A nanobody designed against an Immunity protein 40 domain-containing protein

The starting design is a nanobody that lies against its target, an Immunity protein 40 domain-containing protein, using all three CDR loops and a face of its framework. All structures and outcomes described here are computed predictions, and real binding may differ.

Target sequence: MDSKAIVPMEMLEKSISLKSIGFNELAWYGKDAIKAIEYLSNNGTLILGGDVYIISEQRIKLTYDSWYYIPTENRTHQENIDAAKEKAISYIQHFIRKNGNDYLYSIIF

Starting nanobody: QVQLQESGGGLVQPGGSLRLSCAASGTTIKNSYLGWYRQAPGKERELVASIAPGGRTLYAESVEGRFTISRDNVKNTLYLQMNSLKPEDTAMYYCRDKVRLSWGQGTQVTVSS

Backbone model:
């Protein structure tokens, strides 16, 4: 499976479409977003960032919260992948601890 | 401290074009995660377009094919080229570093029918 295959079918089935707020994009609850990030990173994908959405009673809204990772020249490509993964997972875990589980995360790579 | 200043808004007829600018100071925008947002009266502020570190872009479906986000690292400026404007594009437009919490004053775009 190449990086363009994106995520396994089971992860795709757990995704939430952002079409209701006008985007042809997918998002995941935090636990599933972390799994998607781990899968993508383990398959050589550099995670550049993501956006946070709140979901309540099936309604999705922007929170205006985001994270991003800036690759550095003093790291190898694999080191950048690993650092980006750790930044994304740490961000999501912190967000869950602070704000709870009613949030979705889109992933930019 | 990063400061972002929007400009380029105005009154335009349907089908017309405008180019919004967002001049940055206090940092370089080369590796920033930047976005254009808009807010019409009585509506929530929505993301219009974003550009990630590394250059990947994202567009709202309502503007895809008509709007283009870009960044000029030499001028340290973010742009939004808006073509084929429609009355529903009427809003106050804001640029933002998507990690920062503050908003500027914005620039008004009005598309008269």
């Amino acid at each position: 499976m190449d990086s363009k295959a994106i995520v396994p079918m089971e992860m795709l089935e757990k995704s939430i479409s952002l079409k209701s707020i006008g985007f042809n994009e997918l998002a995941w609850y935090g636990k599933d977003a972390i799994k998607a990030i781990e899968y993508l990173s383990n398959n050589g994908t550099l995670i550049l960032g993501g956006d946070v959405y709140i979901i309540s009673e099936q309604r999705i809204k922007l929170t205006y919260d985001s994270w991003y990772y800036i690759p550095t020249e003093n790291r190898t490509h694999q080191e950048n992948i690993d650092a980006a993964k750790e930044k994304a997972i740490s961000y999501i875990q912190h967000f869950i601890r602070k704000n709870g589980n009613d949030y979705l995360y889109s992933i930019i790579f | 401290q990063v400061q972002l200043q929007e400009s380029g808004g105005g009154l335009v007829q349907p089908g017309g074009s405008l180019r919004l600018s967002c001049a940055a100071s206090g940092t370089t925008i080369k590796n920033s995660y930047l976005g254009w947002y808009r807010q019409a009266p009585g509506k929530e502020r929505e993301l219009v377009a974003s550009i990630a570190p590394g250059g990947r872009t994202l567009y709202a479906e309502s503007v895809e094919g008509r709007f283009t986000i870009s960044r000029d690292n030499v001028k340290n400026t973010l742009y939004l080229q808006m073509n084929s404007l429609k009355p529903e594009d009427t809003a106050m437009y804001y640029c933002r570093d998507k990690v920062r919490l503050s908003w500027g004053q914005g620039t008004q775009v009005t598309v008269s029918s």

Residues are numbered sequentially along each chain, not by an antibody scheme. The nanobody's Tyr33 and Lys98 converge on Asp51 in a target strand, while its Tyr37, Arg45 and Trp103 gather around the target's loop residue Tyr64. Framework residues Leu47 and Ala60 cover target Phe23, and the nanobody's Glu44 and Glu61 form salt bridges with target Lys61 and Lys19, respectively.

Mutating arginine 56 to aspartate and leucine 58 to isoleucine, both in CDR2, is predicted to reduce affinity sharply relative to the starting design. Arg56 originally forms a salt bridge with target Glu25, and Leu58 rests against target Phe23 and Glu25. The variant cannot be placed reliably on the target, but an acid facing Glu25 plausibly turns attraction into repulsion. The starting design remains the current lead.

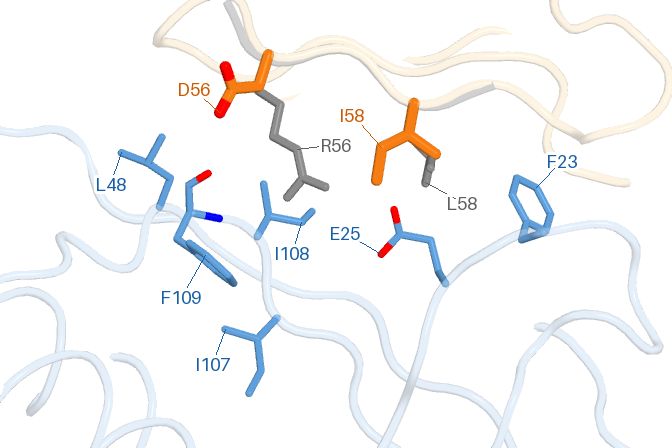
Arginine 56 to aspartate and leucine 58 to isoleucine, overlaid on the earlier pose near target Phe23 and Glu25, with old side chains gray, new ones orange and target residues blue. Only one of the repeated predictions is pictured each time, with dashes for its possible hydrogen bonds; the description keeps to bonds found in a majority of the models.

For the variant carrying tyrosine 33 to phenylalanine in CDR1 and arginine 96 to histidine in CDR3, predicted binding is far weaker than that of the current lead. Tyr33 hydrogen-bonds to target Asp51, and Arg96 to the backbone of target Tyr64. The new contacts are uncertain, but phenylalanine lacks the hydroxyl for the first bond and histidine may be too short for the second.

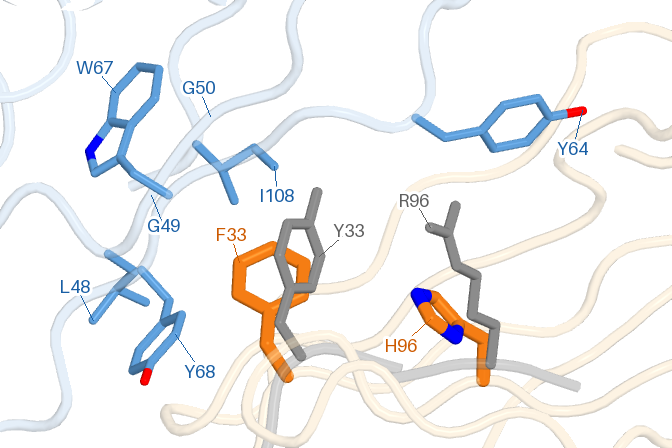
Tyrosine 33 to phenylalanine and arginine 96 to histidine, with target Tyr64, Tyr68 and Ile108.

When tyrosine 33 to asparagine and arginine 56 to lysine are introduced, the modelled complex is much weaker, with no dependable binding geometry. In the lead, Tyr33 also lies against target Ser66, Tyr68 and Ile108, a surface that asparagine is probably too small to cover. Lysine keeps the charge at position 56, which does not rescue the pair.

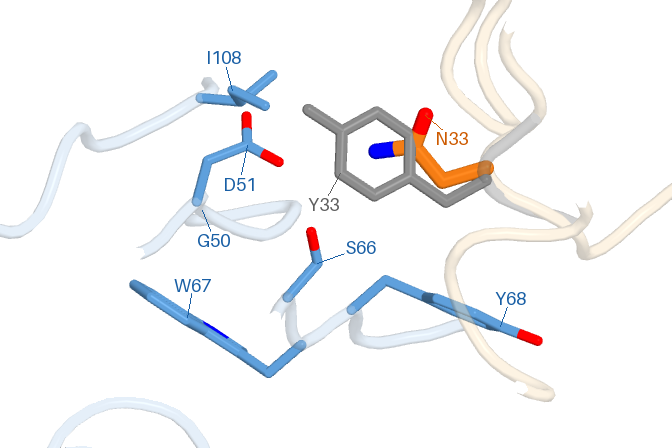
Tyrosine 33 to asparagine, overlaid on the earlier pose beside target Asp51, Ser66 and Tyr68.

With alanine 52 to glycine and arginine 56 to glutamine, both in CDR2, the complex is expected to weaken greatly. Ala52 only grazes target Ile108, whereas Arg56 supplies a charge opposite target Glu25 that glutamine lacks. Glycine may also loosen the loop, although the variant's placement is too uncertain to distinguish these explanations.

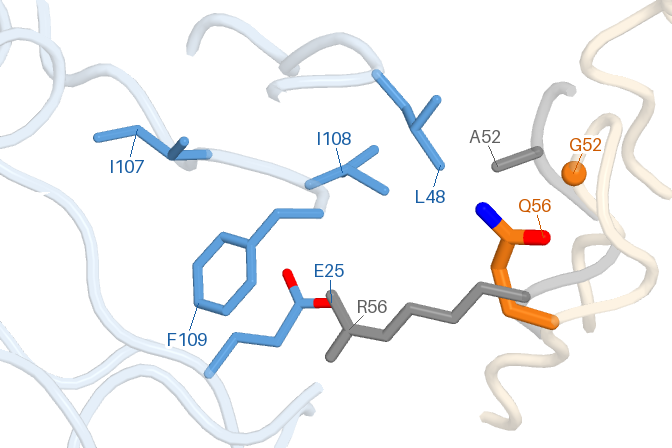
Arginine 56 to glutamine and alanine 52 to glycine, with target Glu25, Leu48 and Ile108.

Changing tyrosine 33 to serine and arginine 56 to isoleucine is predicted to lower affinity far below that of the current lead. No trustworthy arrangement emerges. Serine's hydroxyl sits close to the backbone and probably cannot reach target Asp51, while isoleucine cannot form a salt bridge with target Glu25.

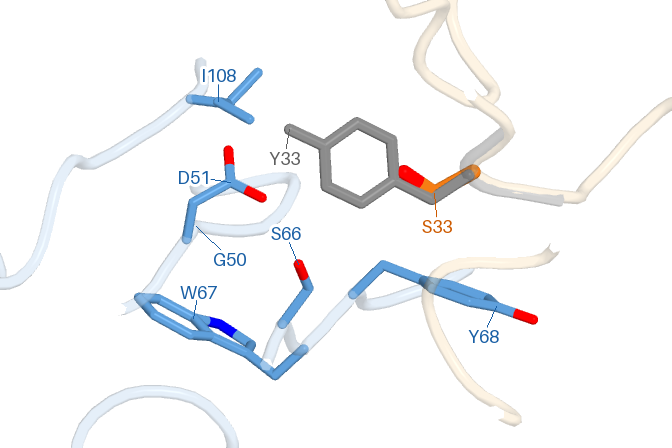
Tyrosine 33 to serine, overlaid on the earlier pose beside target Asp51, Tyr68 and Ile108.

The variant combining serine 32 to arginine in CDR1 with glycine 54 to phenylalanine in CDR2 has stronger predicted binding than the current lead. Ser32 only brushes target Tyr68, whereas Arg32 lies against it and hydrogen-bonds to it. Gly54 has no consistent partner, but Phe54 settles onto target Leu46, Leu48 and Pro71, a nonpolar patch suited to an aromatic ring. Elsewhere, the nanobody's Arg96 and Lys98 gain packing against target Tyr64 and Ser66, respectively, while its Pro53 eases away from target Tyr68. Either mutation could account for the gain, and both are carried forward in the new lead.

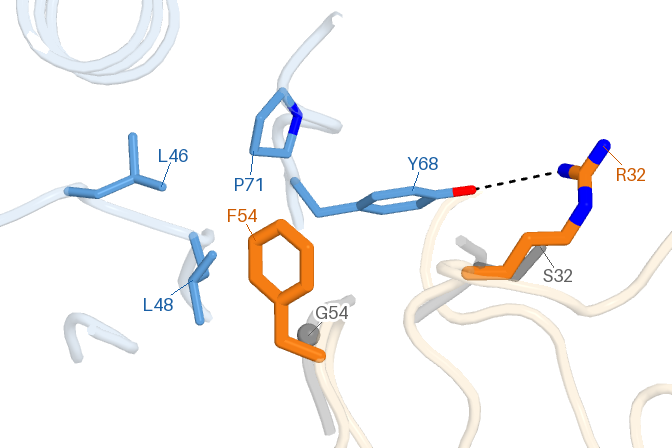
Glycine 54 to phenylalanine and serine 32 to arginine, with target Leu46, Leu48, Tyr68 and Pro71.

When arginine 32 to proline and arginine 96 to methionine are introduced, the computed complex is far weaker, and the lead is unchanged. The variant's orientation is unresolved, but neither new side chain can donate a hydrogen bond, so the arginines' links to target Tyr68 and the backbone of target Tyr64 are probably lost.

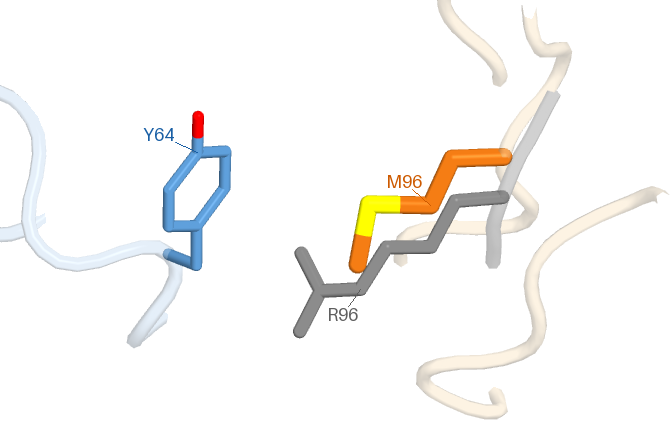
Arginine 96 to methionine, with target Tyr64.

Owing to arginine 32 to tyrosine and proline 53 to glutamate, the complex is predicted to weaken severely and has no well-defined geometry. Tyrosine may not reproduce the bond from Arg32 to target Tyr68. Pro53, in CDR2, skims target Leu48, Tyr68 and Tyr69, largely nonpolar surroundings that may accommodate a charge poorly.

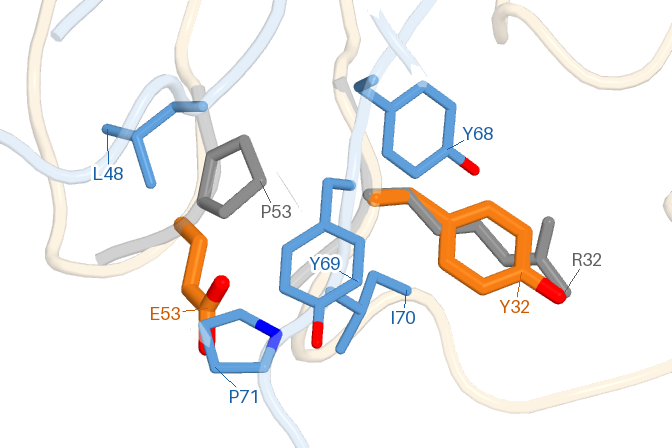
Proline 53 to glutamate and arginine 32 to tyrosine, overlaid on the earlier pose near target Leu48, Tyr68 and Tyr69.

For tyrosine 33 to histidine with leucine 58 to phenylalanine, expected binding is much weaker than that of the current lead. The new contacts cannot be assigned. Histidine's smaller ring may fall short of target Asp51, and phenylalanine may crowd the space that Leu58 occupies beside target Phe23 and Glu25.

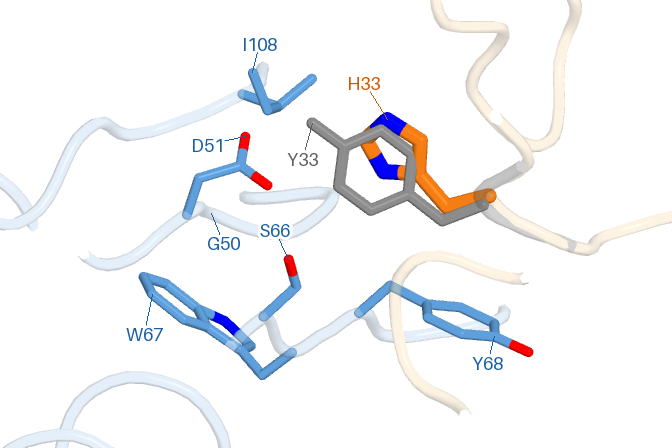
Tyrosine 33 to histidine, overlaid on the earlier pose beside target Asp51, Tyr68 and Ile108.

When tyrosine 33 to glutamate is paired with leucine 58 to isoleucine, the modelled complex is far weaker and its arrangement uncertain. Glutamate would replace a hydrogen-bond donor beside target Asp51 with a repelling charge. Isoleucine branches nearer the backbone than leucine and may fit less well against target Phe23.

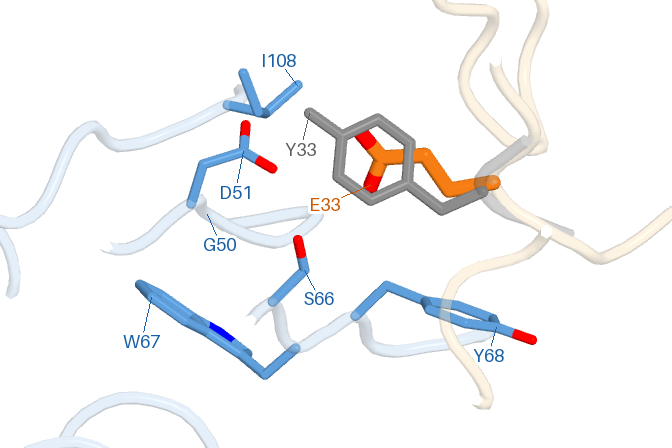
Tyrosine 33 to glutamate, overlaid on the earlier pose beside target Asp51, Ser66 and Tyr68.

With glycine 55 to aspartate in CDR2 and valine 99 to serine in CDR3, the complex is predicted to strengthen. Position 55 makes no lasting contact with the target before or after. Val99 rests on target Trp67 and Tyr68, and the smaller, polar Ser99 keeps only the Tyr68 contact. The contacts therefore do not explain the improvement. Both mutations join the current lead.

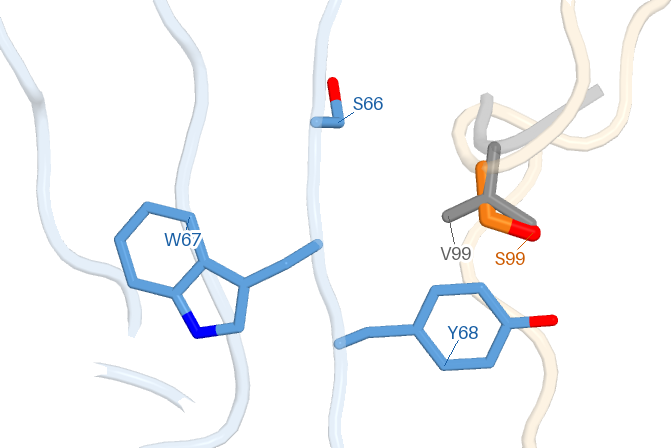
Valine 99 to serine, with target Ser66, Trp67 and Tyr68.

Mutating asparagine 31 to glycine in CDR1 and proline 53 to alanine is predicted to enhance affinity over the current lead. Position 31 only brushes target Tyr68 and Ile70 in either form. Pro53, which by now leans on target Leu48, gives way to an alanine against target Pro71. The nanobody also gains packing from Ala52 to target Leu48, from Tyr33 to target Gly50, and from Arg56 to target Ile108. Smaller, less constrained residues may let the two loops settle more closely, although their separate effects are unknown. This variant becomes the lead.

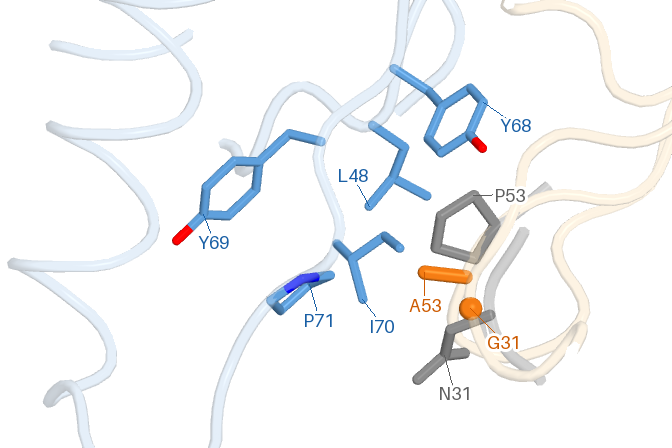
Proline 53 to alanine and asparagine 31 to glycine, with target Leu48, Tyr68, Ile70 and Pro71.

The variant with arginine 56 to lysine and arginine 96 to tyrosine has far weaker computed binding than the current lead. In this lead, Arg56 no longer pairs with target Glu25, but lies along target Leu48, Ile108 and Phe109 and hydrogen-bonds to the Phe109 backbone. Lys56 retains only the Leu48 contact. Tyr96 keeps the bond to the backbone of target Tyr64 but loses the packing there. The nanobody also loses Arg32's packing and Asp97's hydrogen bond at target Tyr68, suggesting that preserving a charge or a single bond does not preserve the wider fit.

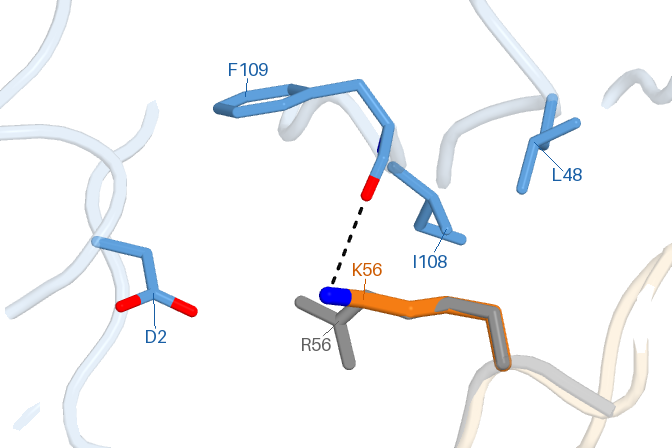
Arginine 56 to lysine, with target Leu48, Ile108 and Phe109.

When alanine 52 to glycine and arginine 96 to asparagine are introduced, the predicted complex is much weaker. Glycine lacks the methyl group that meets target Leu48, and asparagine appears too short to reach target Tyr64; neither holds a contact. The nanobody's Leu101 now meets Tyr64, but its Tyr33, Arg56 and Lys98 lose their packing against target Gly50, Ile108 and Ser66, respectively.

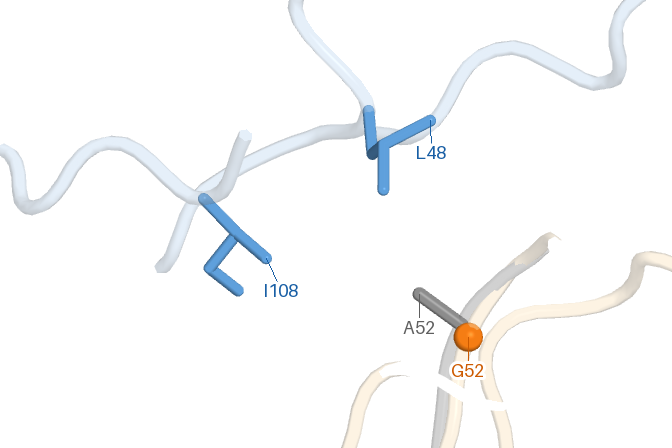
Alanine 52 to glycine, with target Leu48 and Ile108.

Owing to tyrosine 33 to histidine and serine 99 to tyrosine, the complex is expected to weaken greatly. His33 still touches target Tyr68 and Ile108, but hydrogen-bonds to the backbone of target Leu48 instead of to Asp51. Tyr99 keeps the contact with target Tyr68 and adds Trp67. The extra aromatic packing apparently cannot offset the lost Asp51 bond, though the bulk of Tyr99 could itself be a burden.

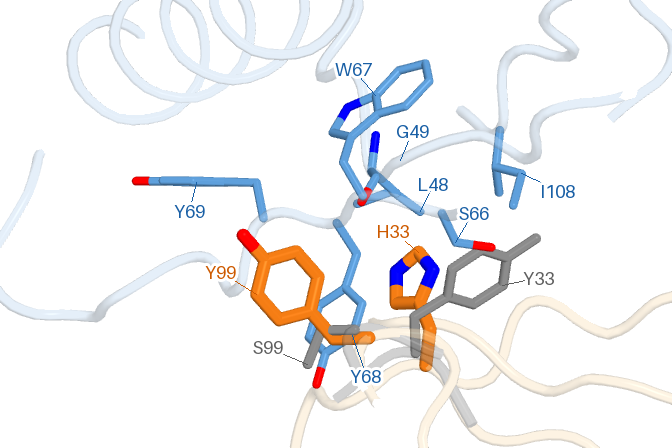
Tyrosine 33 to histidine and serine 99 to tyrosine, with target Leu48, Trp67, Tyr68 and Ile108.

Changing tyrosine 33 to arginine and aspartate 97 to glutamine is predicted to reduce affinity steeply against the current lead. Arg33 forms a salt bridge with target Asp51 but gives up tyrosine's close packing on target Gly50 and Asp51. In CDR3, Gln97 loses both the hydrogen bond and the packing that Asp97 makes with target Tyr68. The nanobody's Arg45, Ala52 and Arg56 shed contacts too, so a complementary charge seems insufficient when the surrounding fit loosens.

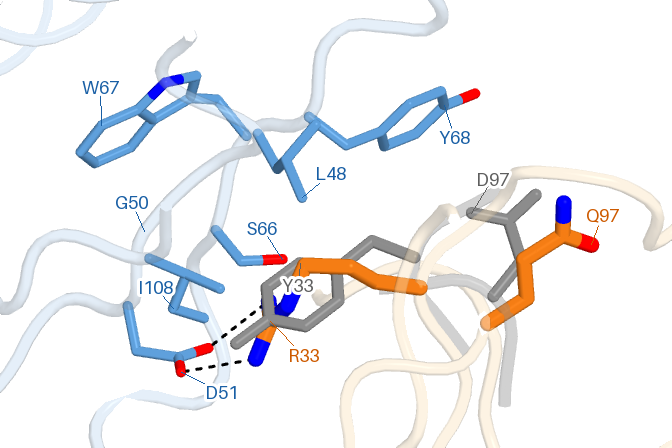
Tyrosine 33 to arginine and aspartate 97 to glutamine, with target Gly50, Asp51, Tyr68 and Ile108.

For arginine 32 to glutamate with alanine 52 to valine, predicted binding is far weaker than that of the current lead, and no reliable placement results. Glutamate reverses the charge of a side chain that bonds to target Tyr68, and valine may be too bulky where alanine fits against target Leu48.

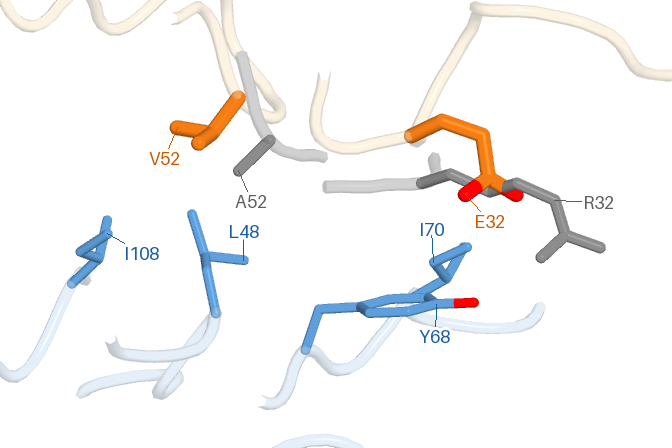
Alanine 52 to valine and arginine 32 to glutamate, with target Leu48, Tyr68 and Ile108.

The best design overall is the lead that has acquired Gly31, Arg32, Ala53, Phe54, Asp55 and Ser99. It is predicted to bind far better than the starting design, and its interface is modelled with confidence.

Final nanobody: QVQLQESGGGLVQPGGSLRLSCAASGTTIKGRYLGWYRQAPGKERELVASIAAFDRTLYAESVEGRFTISRDNVKNTLYLQMNSLKPEDTAMYYCRDKSRLSWGQGTQVTVSS

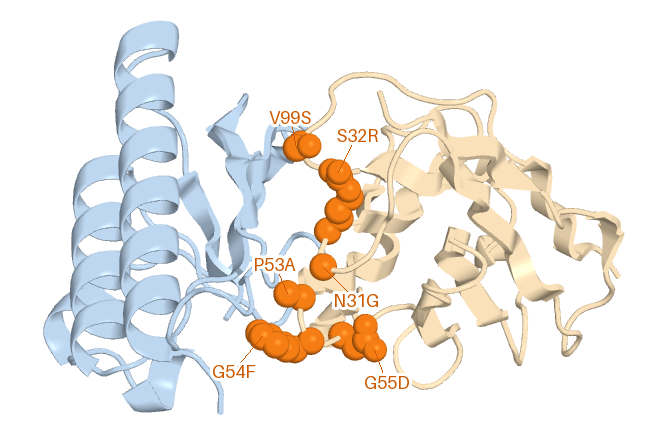
The whole final complex, with the target pale blue, the nanobody pale orange and side chains that differ from the start as orange spheres.

The predictions favor a binder that meets target Asp51 with tyrosine at position 33 and lysine at 98, and surrounds target Tyr68 with hydrogen-bonding side chains, arginine at 32 and aspartate at 97. They favor an aromatic ring at 54 over the target's Leu46, Leu48 and Pro71, with small alanines at 52 and 53 beside it. Arginines at 56 and 96 combine long-reaching packing with hydrogen bonds to the target backbone. Nonpolar residues at 47, 58 and 60 cover target Phe23, aromatics at 37 and 103 flank target Tyr64, and glutamates at 44 and 61 pair with target lysines, although the framework positions are never varied.

The predictions argue against replacing the nanobody's Tyr33, Arg56, Leu58 or Arg96, even with similar residues, against changing the size of its Ala52, and against acids at its positions 32, 33, 53 or 56. Because every variant carries two mutations, these preferences are inferred from pairs and are not established for any one residue.